# Side-chain swaps in a nanobody against an archaeal HhH-GPD protein

The target is an HhH-GPD domain-containing protein from a Candidatus Woesearchaeota archaeon: MSLLNSIYDVLLRSFGSQGWWPILSRAGQRGFDSKGYHKGAYDCLDEDDLFEVCIGAILTQNTSWKNVERALAVLRDEGLLSIERIASASESDIGRAIRSAGYYNQKAKKLKAFARSVLDEYGSLSSLFSSKNAREFLLSIWGIGPETADSMLLYAGGWPVFVVDAYTKRICSRLGICSSKASYDELQSMFHSAIERRPSIYNEYHALLVRLAKSYCVKGVPDCKSCPLSDVCSFNRSKH

The binder starts as this nanobody: EVQLVESGGGLVQAGGSLRLSCVASGIIVEYNPIAWYRQPPGNERDWVATITYIRRFYADSVKGRFTVSRDNAKNTLYLQMNSLEPEDTATYYCWDLLPDIWGQGTLVTVSS

Computed backbone of the complex, before any changes:
Amino acid sequence: MSLLNSIYDVLLRSFGSQGWWPILSRAGQRGFDSKGYHKGAYDCLDEDDLFEVCIGAILTQNTSWKNVERALAVLRDEGLLSIERIASASESDIGRAIRSAGYYNQKAKKLKAFARSVLDEYGSLSSLFSSKNAREFLLSIWGIGPETADSMLLYAGGWPVFVVDAYTKRICSRLGICSSKASYDELQSMFHSAIERRPSIYNEYHALLVRLAKSYCVKGVPDCKSCPLSDVCSFNRSKH
Amino acid sequence: EVQLVESGGGLVQAGGSLRLSCVASGIIVEYNPIAWYRQPPGNERDWVATITYIRRFYADSVKGRFTVSRDNAKNTLYLQMNSLEPEDTATYYCWDLLPDIWGQGTLVTVSS
């Protein structure tokens, strides 16, 4: 059993299933908790649900999920939470609705660029996620980098792609299993090689690493005494 | 090596039903994004439906009439086609989107 598989098992036992990606428009419905988190697979999502996941991935750039939740709620209440509505709305109207997410002028441009690009090339998110060129297309859109693109592919499309973020890099570097200078592609390839390409594992693993980074393996001084990975972590062992 | 083999095509009258199969080897159908495409005579391939680990997507032209599914134990995808119309006449292919592998196709002919 590889070290990466053992880490997954420990985190899952310690934190349980995370139920990402939360869908605010489904909050309180059967299978979704009061904040839109869910256990298991959901194959009944419509185009608007897929769109909410995708723009959530854009909106969460450099802000807290709580701020994104507020922005999504305003977008929903104003009838803007669909790809067609964002594509046709003014950037000013979008920016007002998403103010809580910060950087709202730039994010309004990103949302509109995303919506128009998908409609122009594919006509729908379903068609986009049915294209072999989906990742390349997403990466070509202004304001969408690998982390955001792969979040859309994994959480909205259900594709077997691992999402790497700054938390992934920090944890893996401290564990001693990658260089602090490892690229996005190098880290993603490491997970793809070591972990069976099962989207359910990739979904939970990414979320569990974020939970670990926020609760224990924080950017400043980590709480290694309480960390579930304390027995296997090079950073923790070097303190003794 | 990856192989996809379609079957279940044939001649059917309008309003009828057919179930297509796509048997895969060299990949795990549960994990891969796999699409059904069709090529009407003299035309380009059109997207029909896609299944991923957790999602099922349908082209507008087939919503409500076609259902994509899989049997993970048999490593097989299915396309259930109901309420068939002459416009559904095409060679149907399954396509593994990640390694970009096509099957050989199975012909469906819908007579009026």
């Amino acid at each position: 059993m590889s070290l990466l598989n053992s880490i997954y098992d420990v985190l899952l036992r310690s934190f349980g299933s995370q139920g990402w990606w939360p869908i605010l428009s489904r909050a309180g419905q059967r299978g979704f908790d009061s904040k839109g988190y869910h256990k298991g697979a959901y194959d009944c999502l419509d185009e608007d649900d897929l769109f909410e996941v995708c723009i959530g991935a854009i909106l969460t750039q450099n802000t807290s999920w709580k701020n994104v939740e507020r922005a999504l709620a305003v977008l929903r209440d104003e009838g803007l939470l669909s790809i067609e509505r964002i594509a046709s709305a003014s950037e000013s109207d979008i920016g007002r609705a998403i103010r809580s997410a910060g950087y709202y002028n730039q994010k309004a441009k990103k949302l509109k660029a995303f919506a128009r690009s998908v409609l122009d090339e594919y006509g729908s998110l379903s068609s986009l996620f049915s294209s072999k060129n989906a990742r390349e297309f997403l990466l070509s859109i202004w304001g969408i980098g690998p982390e955001t693109a792969d979040s859309m592919l994994l959480y909205a499309g259900g594709w077997p792609v691992f999402v790497v973020d700054a938390y992934t890099k920090r944890i893996c570097s401290r564990l001693g299993i990658c260089s602090s200078k490892a690229s996005y592609d190098e880290l993603q390839s490491m997970f793809h090689s070591a972990i069976e390409r099962r989207p359910s594992i990739y979904n939970e693993y990414h979320a569990l690493l974020v939970r670990l980074a926020k609760s224990y393996c924080v950017k400043g001084v980590p709480d290694c005494k309480s960390c579930p990975l304390s027995d296997v972590c090079s950073f923790n062992r070097s303190k003794h | 090596e990856v192989q996809l083999v379609e079957s279940g095509g044939g001649l059917v009258q309008a309003g009828g039903s057919l179930r297509l199969s796509c048997v895969a080897s060299g990949i795990i159908v549960e994990y891969n994004p796999i699409a059904w495409y069709r090529q009407p005579p003299g035309n380009e391939r059109d997207w029909v439906a896609t299944i991923t680990y957790i999602r099922r997507f349908y082209a507008d032209s087939v919503k409500g009439r076609f259902t994509v599914s899989r049997d993970n134990a048999k490593n097989t995808l299915y396309l259930q086609m109901n309420s068939l119309e002459p416009e559904d006449t095409a060679t149907y292919y399954c396509w593994d989107l990640l390694p970009d592998i096509w099957g050989q196709g199975t012909l469906v002919t819908v007579s009026s």

The site spans helices and loops. On one side, the binder's framework residue W47 lies against target S126, S127 and S130, and binder F57 meets target L50, S126 and F129. Elsewhere, the binder's CDR2 loop follows target Y155 to G158 and reaches Y42, P199 and S200. CDR1 touches target E196 to P199, CDR3 meets target K132, and both loops rest on target W159 and P160. Numbering is sequential along each chain and follows no antibody scheme.

All structures here are computer models, and every effect on binding is predicted by scoring them, with nothing measured. Each mutant is made from the best design so far and compared with it.

1. Swapping P to V at position 33, in CDR1, raises predicted affinity. Proline touches target W159 and P160, while valine keeps only W159. Binder Y53 also moves its hydrogen bond from target S200 to N203 and meets G158, and binder Y31 loses contact with target E196. Valine may suit the tryptophan ring better or free the backbone from proline's constraint, but the contacts don't settle the cause. V33 is carried forward.

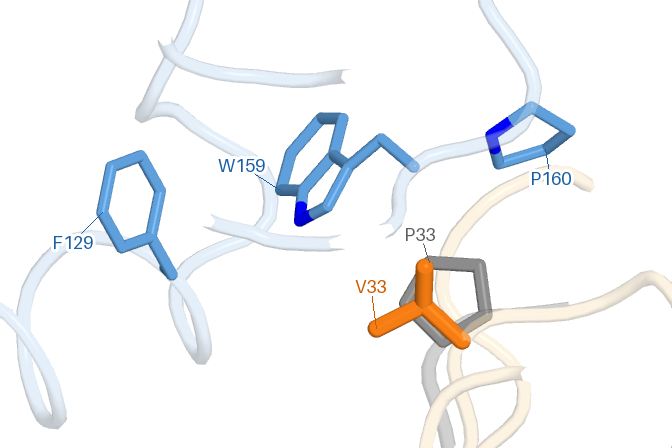
P to V at binder position 33, with the old side chain in gray, the new one in orange, and target F129, W159 and P160 in blue. Dashes in these pictures mark polar contacts in a single prediction; the text goes by what most predictions agree on, which may be fewer bonds.

2. Y to E at position 53, in CDR2, is predicted to improve binding. Tyrosine lies against target G158, P199 and S200 and hydrogen-bonds to N203. Glutamate stays against P199, forms a salt bridge with target R198, and hydrogen-bonds to the backbone and side chain of S200. A positive charge beside hydrogen-bond donors makes a natural home for a carboxylate, which probably explains the gain. E53 joins V33.

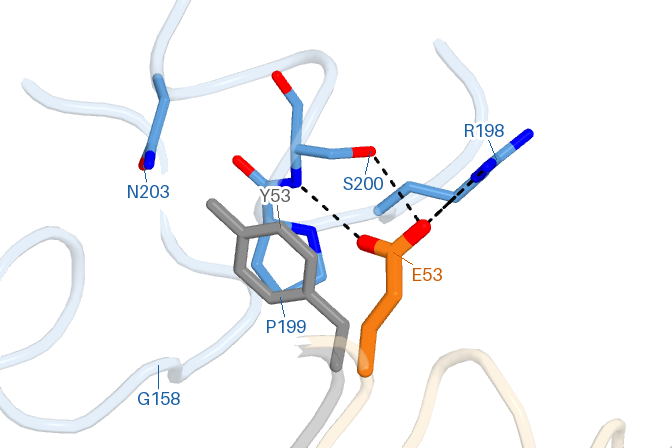
Y to E at binder position 53, with target G158, R198, P199, S200 and N203.

3. With I to F at position 54, predicted affinity is about the same. Both side chains touch target Y42, G158 and P199, and binder E53 adds some packing against target S200. The larger ring finds no new partner, so its bulk seems tolerated without being useful. I54 stays.

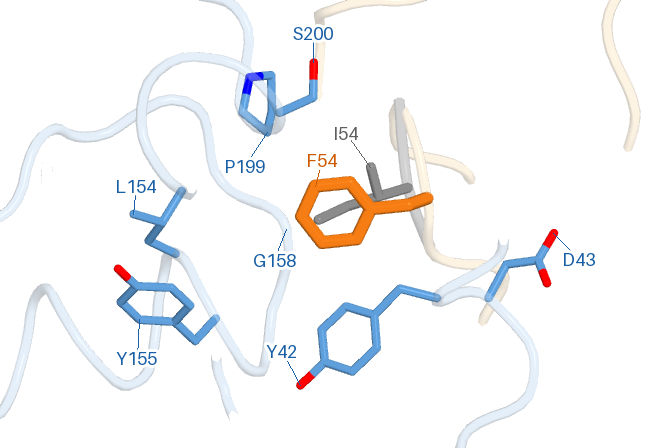
I to F at binder position 54, among target residues including Y42, G158 and P199.

4. The mutant with L to Y at position 97, in CDR3, is inferior by the score. Leucine touches both target K132 and W159, whereas tyrosine keeps only W159. Lysine's hydrocarbon stem and tryptophan's ring offer nonpolar surfaces, which a branched side chain may fit better than a flat phenol. L97 is retained.

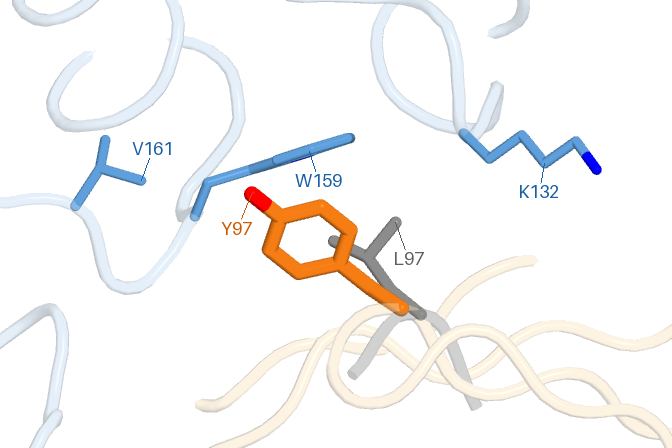
L to Y at binder position 97, with target K132, W159 and V161.

5. Changing T to N at position 52 leaves predicted binding essentially level. Threonine rests on target G158 and hydrogen-bonds to its backbone. Asparagine does the same and also bonds to the backbone of G157. Nearby, binder E53 gains packing with target S200, and binder I54 loses target P199. The added hydrogen bond may do little more than replace one made with water. The design keeps T52.

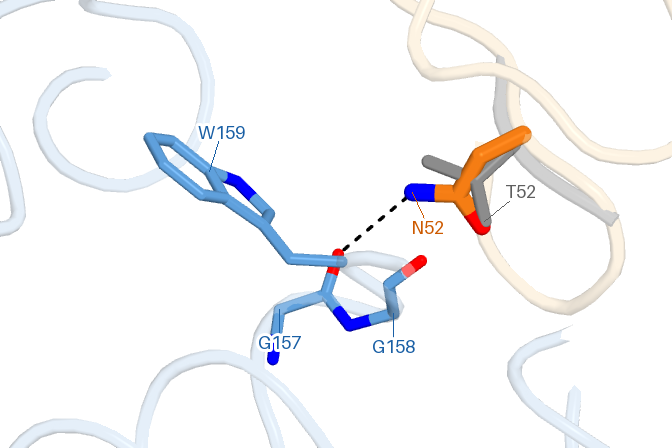
T to N at binder position 52, beside target G157, G158 and W159.

6. Predicted affinity rises with I to V at position 34, in CDR1. Neither residue makes lasting contact with the target, so the contacts don't explain the gain. A smaller side chain might change how the nanobody supports its binding loops, though that is a guess. The best design so far now carries V33, V34 and E53.

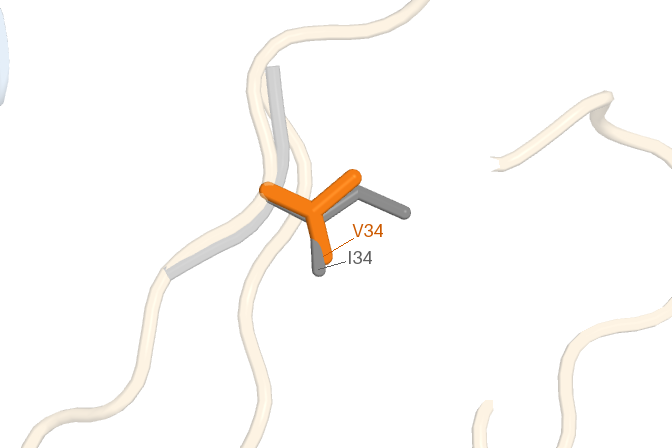
I to V at binder position 34, with no target residue near enough to be drawn.

7. E to T at position 53 is predicted to impair binding severely. Glutamate pairs with target R198, lies against P199 and hydrogen-bonds to S200. The threonine mutant cannot be placed reliably on the target, so its contacts are unknown. Lost charge is unlikely to be the whole story, since neutral tyrosine is accommodated here in the starting design. Threonine may also be too short to reach this patch. E53 stays.

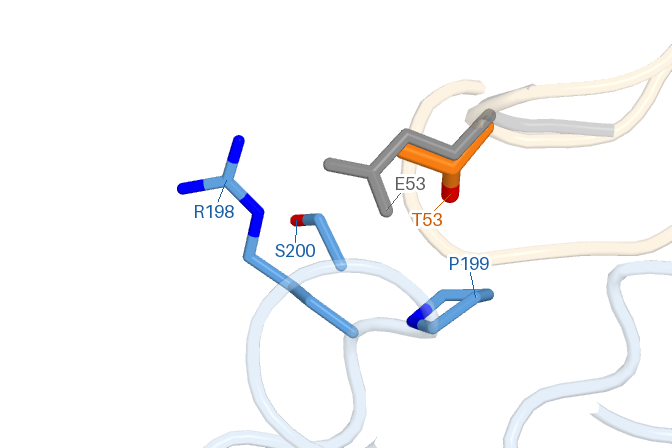
E to T at binder position 53, with target R198, P199 and S200.

8. Swapping F to I at position 57, in CDR2, makes predicted affinity fall sharply. Phenylalanine sits among target L50, S126, F129 and G157, while isoleucine yields no trustworthy model of the complex. Both are hydrophobic, so this patch appears to need the reach or flat face of the ring as well. F57 is kept.

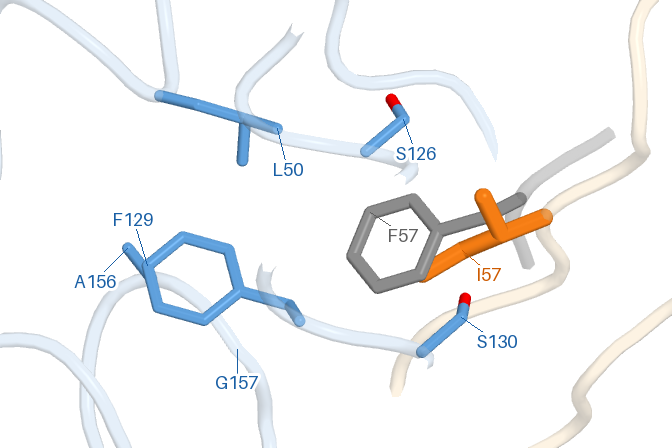
F to I at binder position 57, among target residues including L50, S126, F129 and G157.

9. R to K at position 56 makes little difference to the score. In the best design so far, arginine forms a salt bridge with target D43. Lysine keeps the positive charge but has no consistent partner. This bridge therefore seems to contribute little, as is common for ion pairs that compete with water. R56 remains.

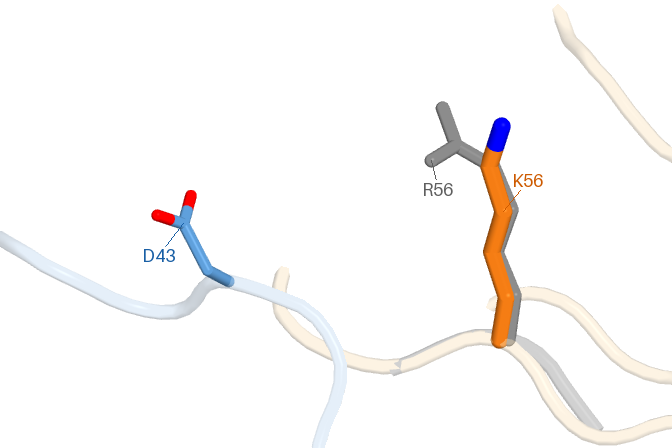
R to K at binder position 56, with target D43.

10. The mutant with R to F at position 55 scores about level with the best design so far. Arginine hydrogen-bonds to the backbones of target Y42, Y155 and A156 and touches L45. Phenylalanine lies against those same residues plus G157 and G158, while binder I54 loses target G158 and binder F57 loses target F129. The new packing plausibly offsets the losses, letting very different side chains serve equally well. The swap is not kept.

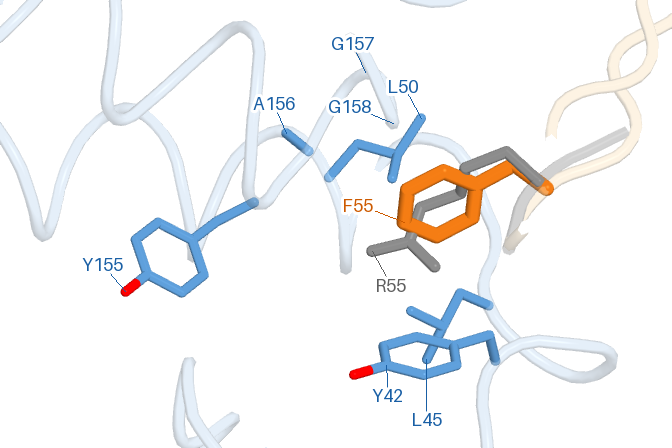
R to F at binder position 55, among target residues including Y42, L45, Y155 and A156.

11. Predicted affinity falls steeply with E to R at position 53. In place of glutamate's links to target R198, P199 and S200, there is no dependable bound arrangement to inspect. Arginine has ample length, but it would bring a positive charge toward target R198 and cannot accept hydrogen bonds as a carboxylate does. That mismatch is a likely cause, and E53 is retained.

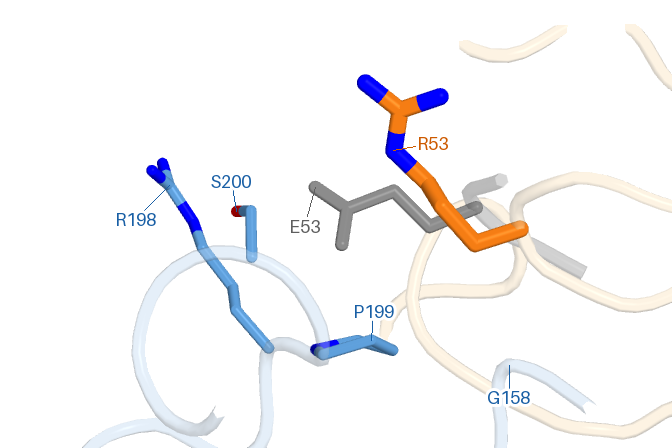
E to R at binder position 53, with target G158, R198, P199 and S200.

12. L to P at position 97 is predicted to impair binding. Like leucine, proline touches target K132 and W159. Binder W95 even gains target S131, and binder L98 gains target W159 and P160, although binder R55 loses its hydrogen bond to the backbone of target Y42. The contacts give no clear explanation, but proline may force a less favorable shape on CDR3. L97 stays.

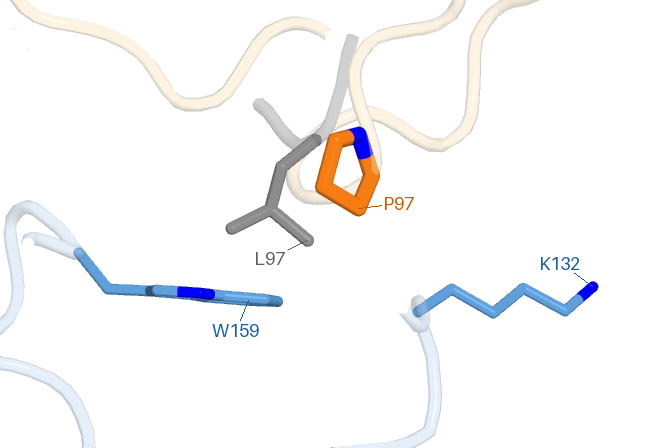
L to P at binder position 97, beside target K132 and W159.

13. Changing F to Q at position 57 gives a mutant that is far inferior by the score. Glutamine touches target S126 and hydrogen-bonds to it, but gives up the ring's contacts with L50, F129 and G157. A polar link to serine seems a poor exchange for covering that largely nonpolar surface. The design keeps F57.

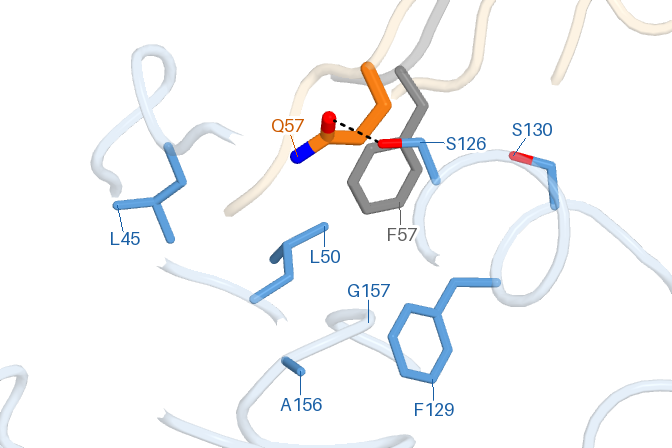
F to Q at binder position 57, with nearby target residues including L50, S126, F129 and G157.

14. With F to D at position 57, predicted affinity falls a long way. Aspartate also hydrogen-bonds to target S126 and leaves L50, F129 and G157. Its neighbors shift too: binder R55 trades target Y42 and L45 for L50, and binder T52 loses its packing against target G158. Farther off, binder L98 gains target P160. As with isoleucine and glutamine, the missing ring is the probable cause, and a charge beside nonpolar residues may add to the cost. F57 remains.

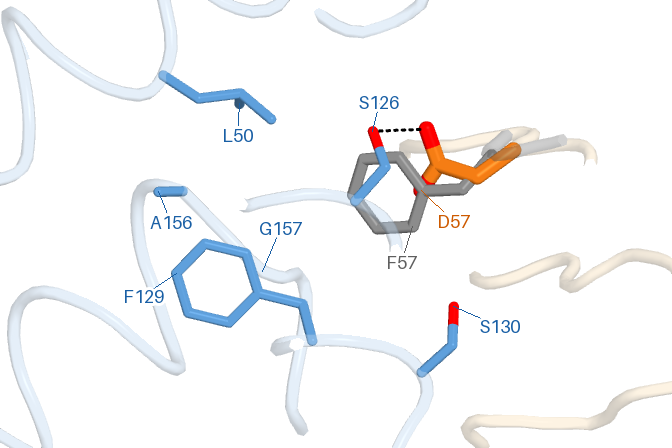
F to D at binder position 57, with target L50, S126, F129, S130, A156 and G157.

15. The swap of L to F at position 97 is inferior by the score. Phenylalanine keeps target W159 and loses K132, just as tyrosine does, so tyrosine's hydroxyl is unlikely to be the main problem. Proline keeps both contacts and still scores below leucine, which suggests that shape and flexibility matter beyond simply reaching K132. L97 is kept.

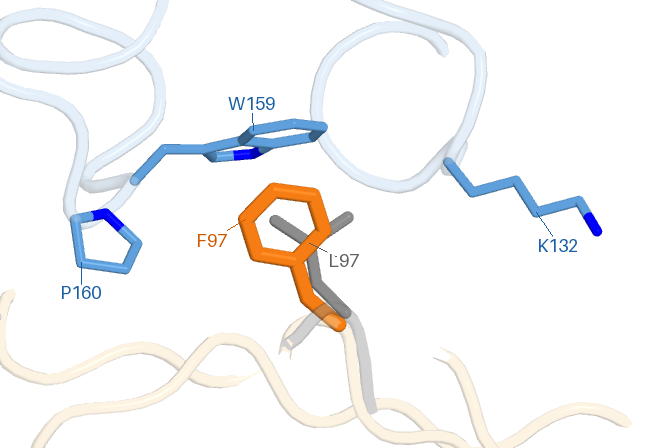
L to F at binder position 97, with target K132, W159 and P160.

The best design overall is mutant 6, which combines P to V at position 33, I to V at position 34 and Y to E at position 53. It is far superior to the start by the score, and its interface is modelled with confidence.

Its sequence is: EVQLVESGGGLVQAGGSLRLSCVASGIIVEYNVVAWYRQPPGNERDWVATITEIRRFYADSVKGRFTVSRDNAKNTLYLQMNSLEPEDTATYYCWDLLPDIWGQGTLVTVSS

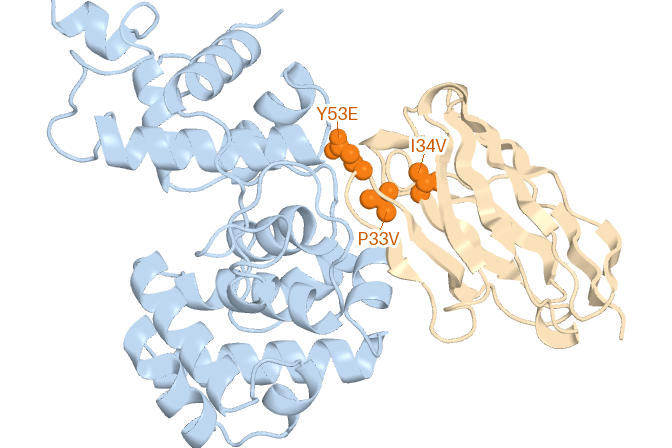
The final complex, with the target in pale blue, the binder in pale orange and the side chains that differ from the start as orange spheres.

Against this target, the predictions most strongly favor two side chains in the binder's CDR2. One is glutamate at position 53, facing target R198 and S200. The other is phenylalanine at position 57, covering the patch around target L50 and F129. They also favor leucine at binder position 97, against target K132 and W159, and valine at binder positions 33 and 34, the first touching W159 and the second apparently acting indirectly.

Binder positions 52, 54, 55 and 56 look more forgiving, each accepting the one alternative tried. The final model also has binder Y37, W47 and T50 hydrogen-bonding to target S130, binder Y31 against target E196 and R198, and binder W95 and D100 against target K132, though no swap tests their importance.

The predictions argue against threonine or arginine at binder position 53, isoleucine or a polar side chain such as glutamine or aspartate at 57, and tyrosine, phenylalanine or proline at 97. At these positions they favor a close match in shape and charge, and an added contact alone is no assurance of better predicted binding.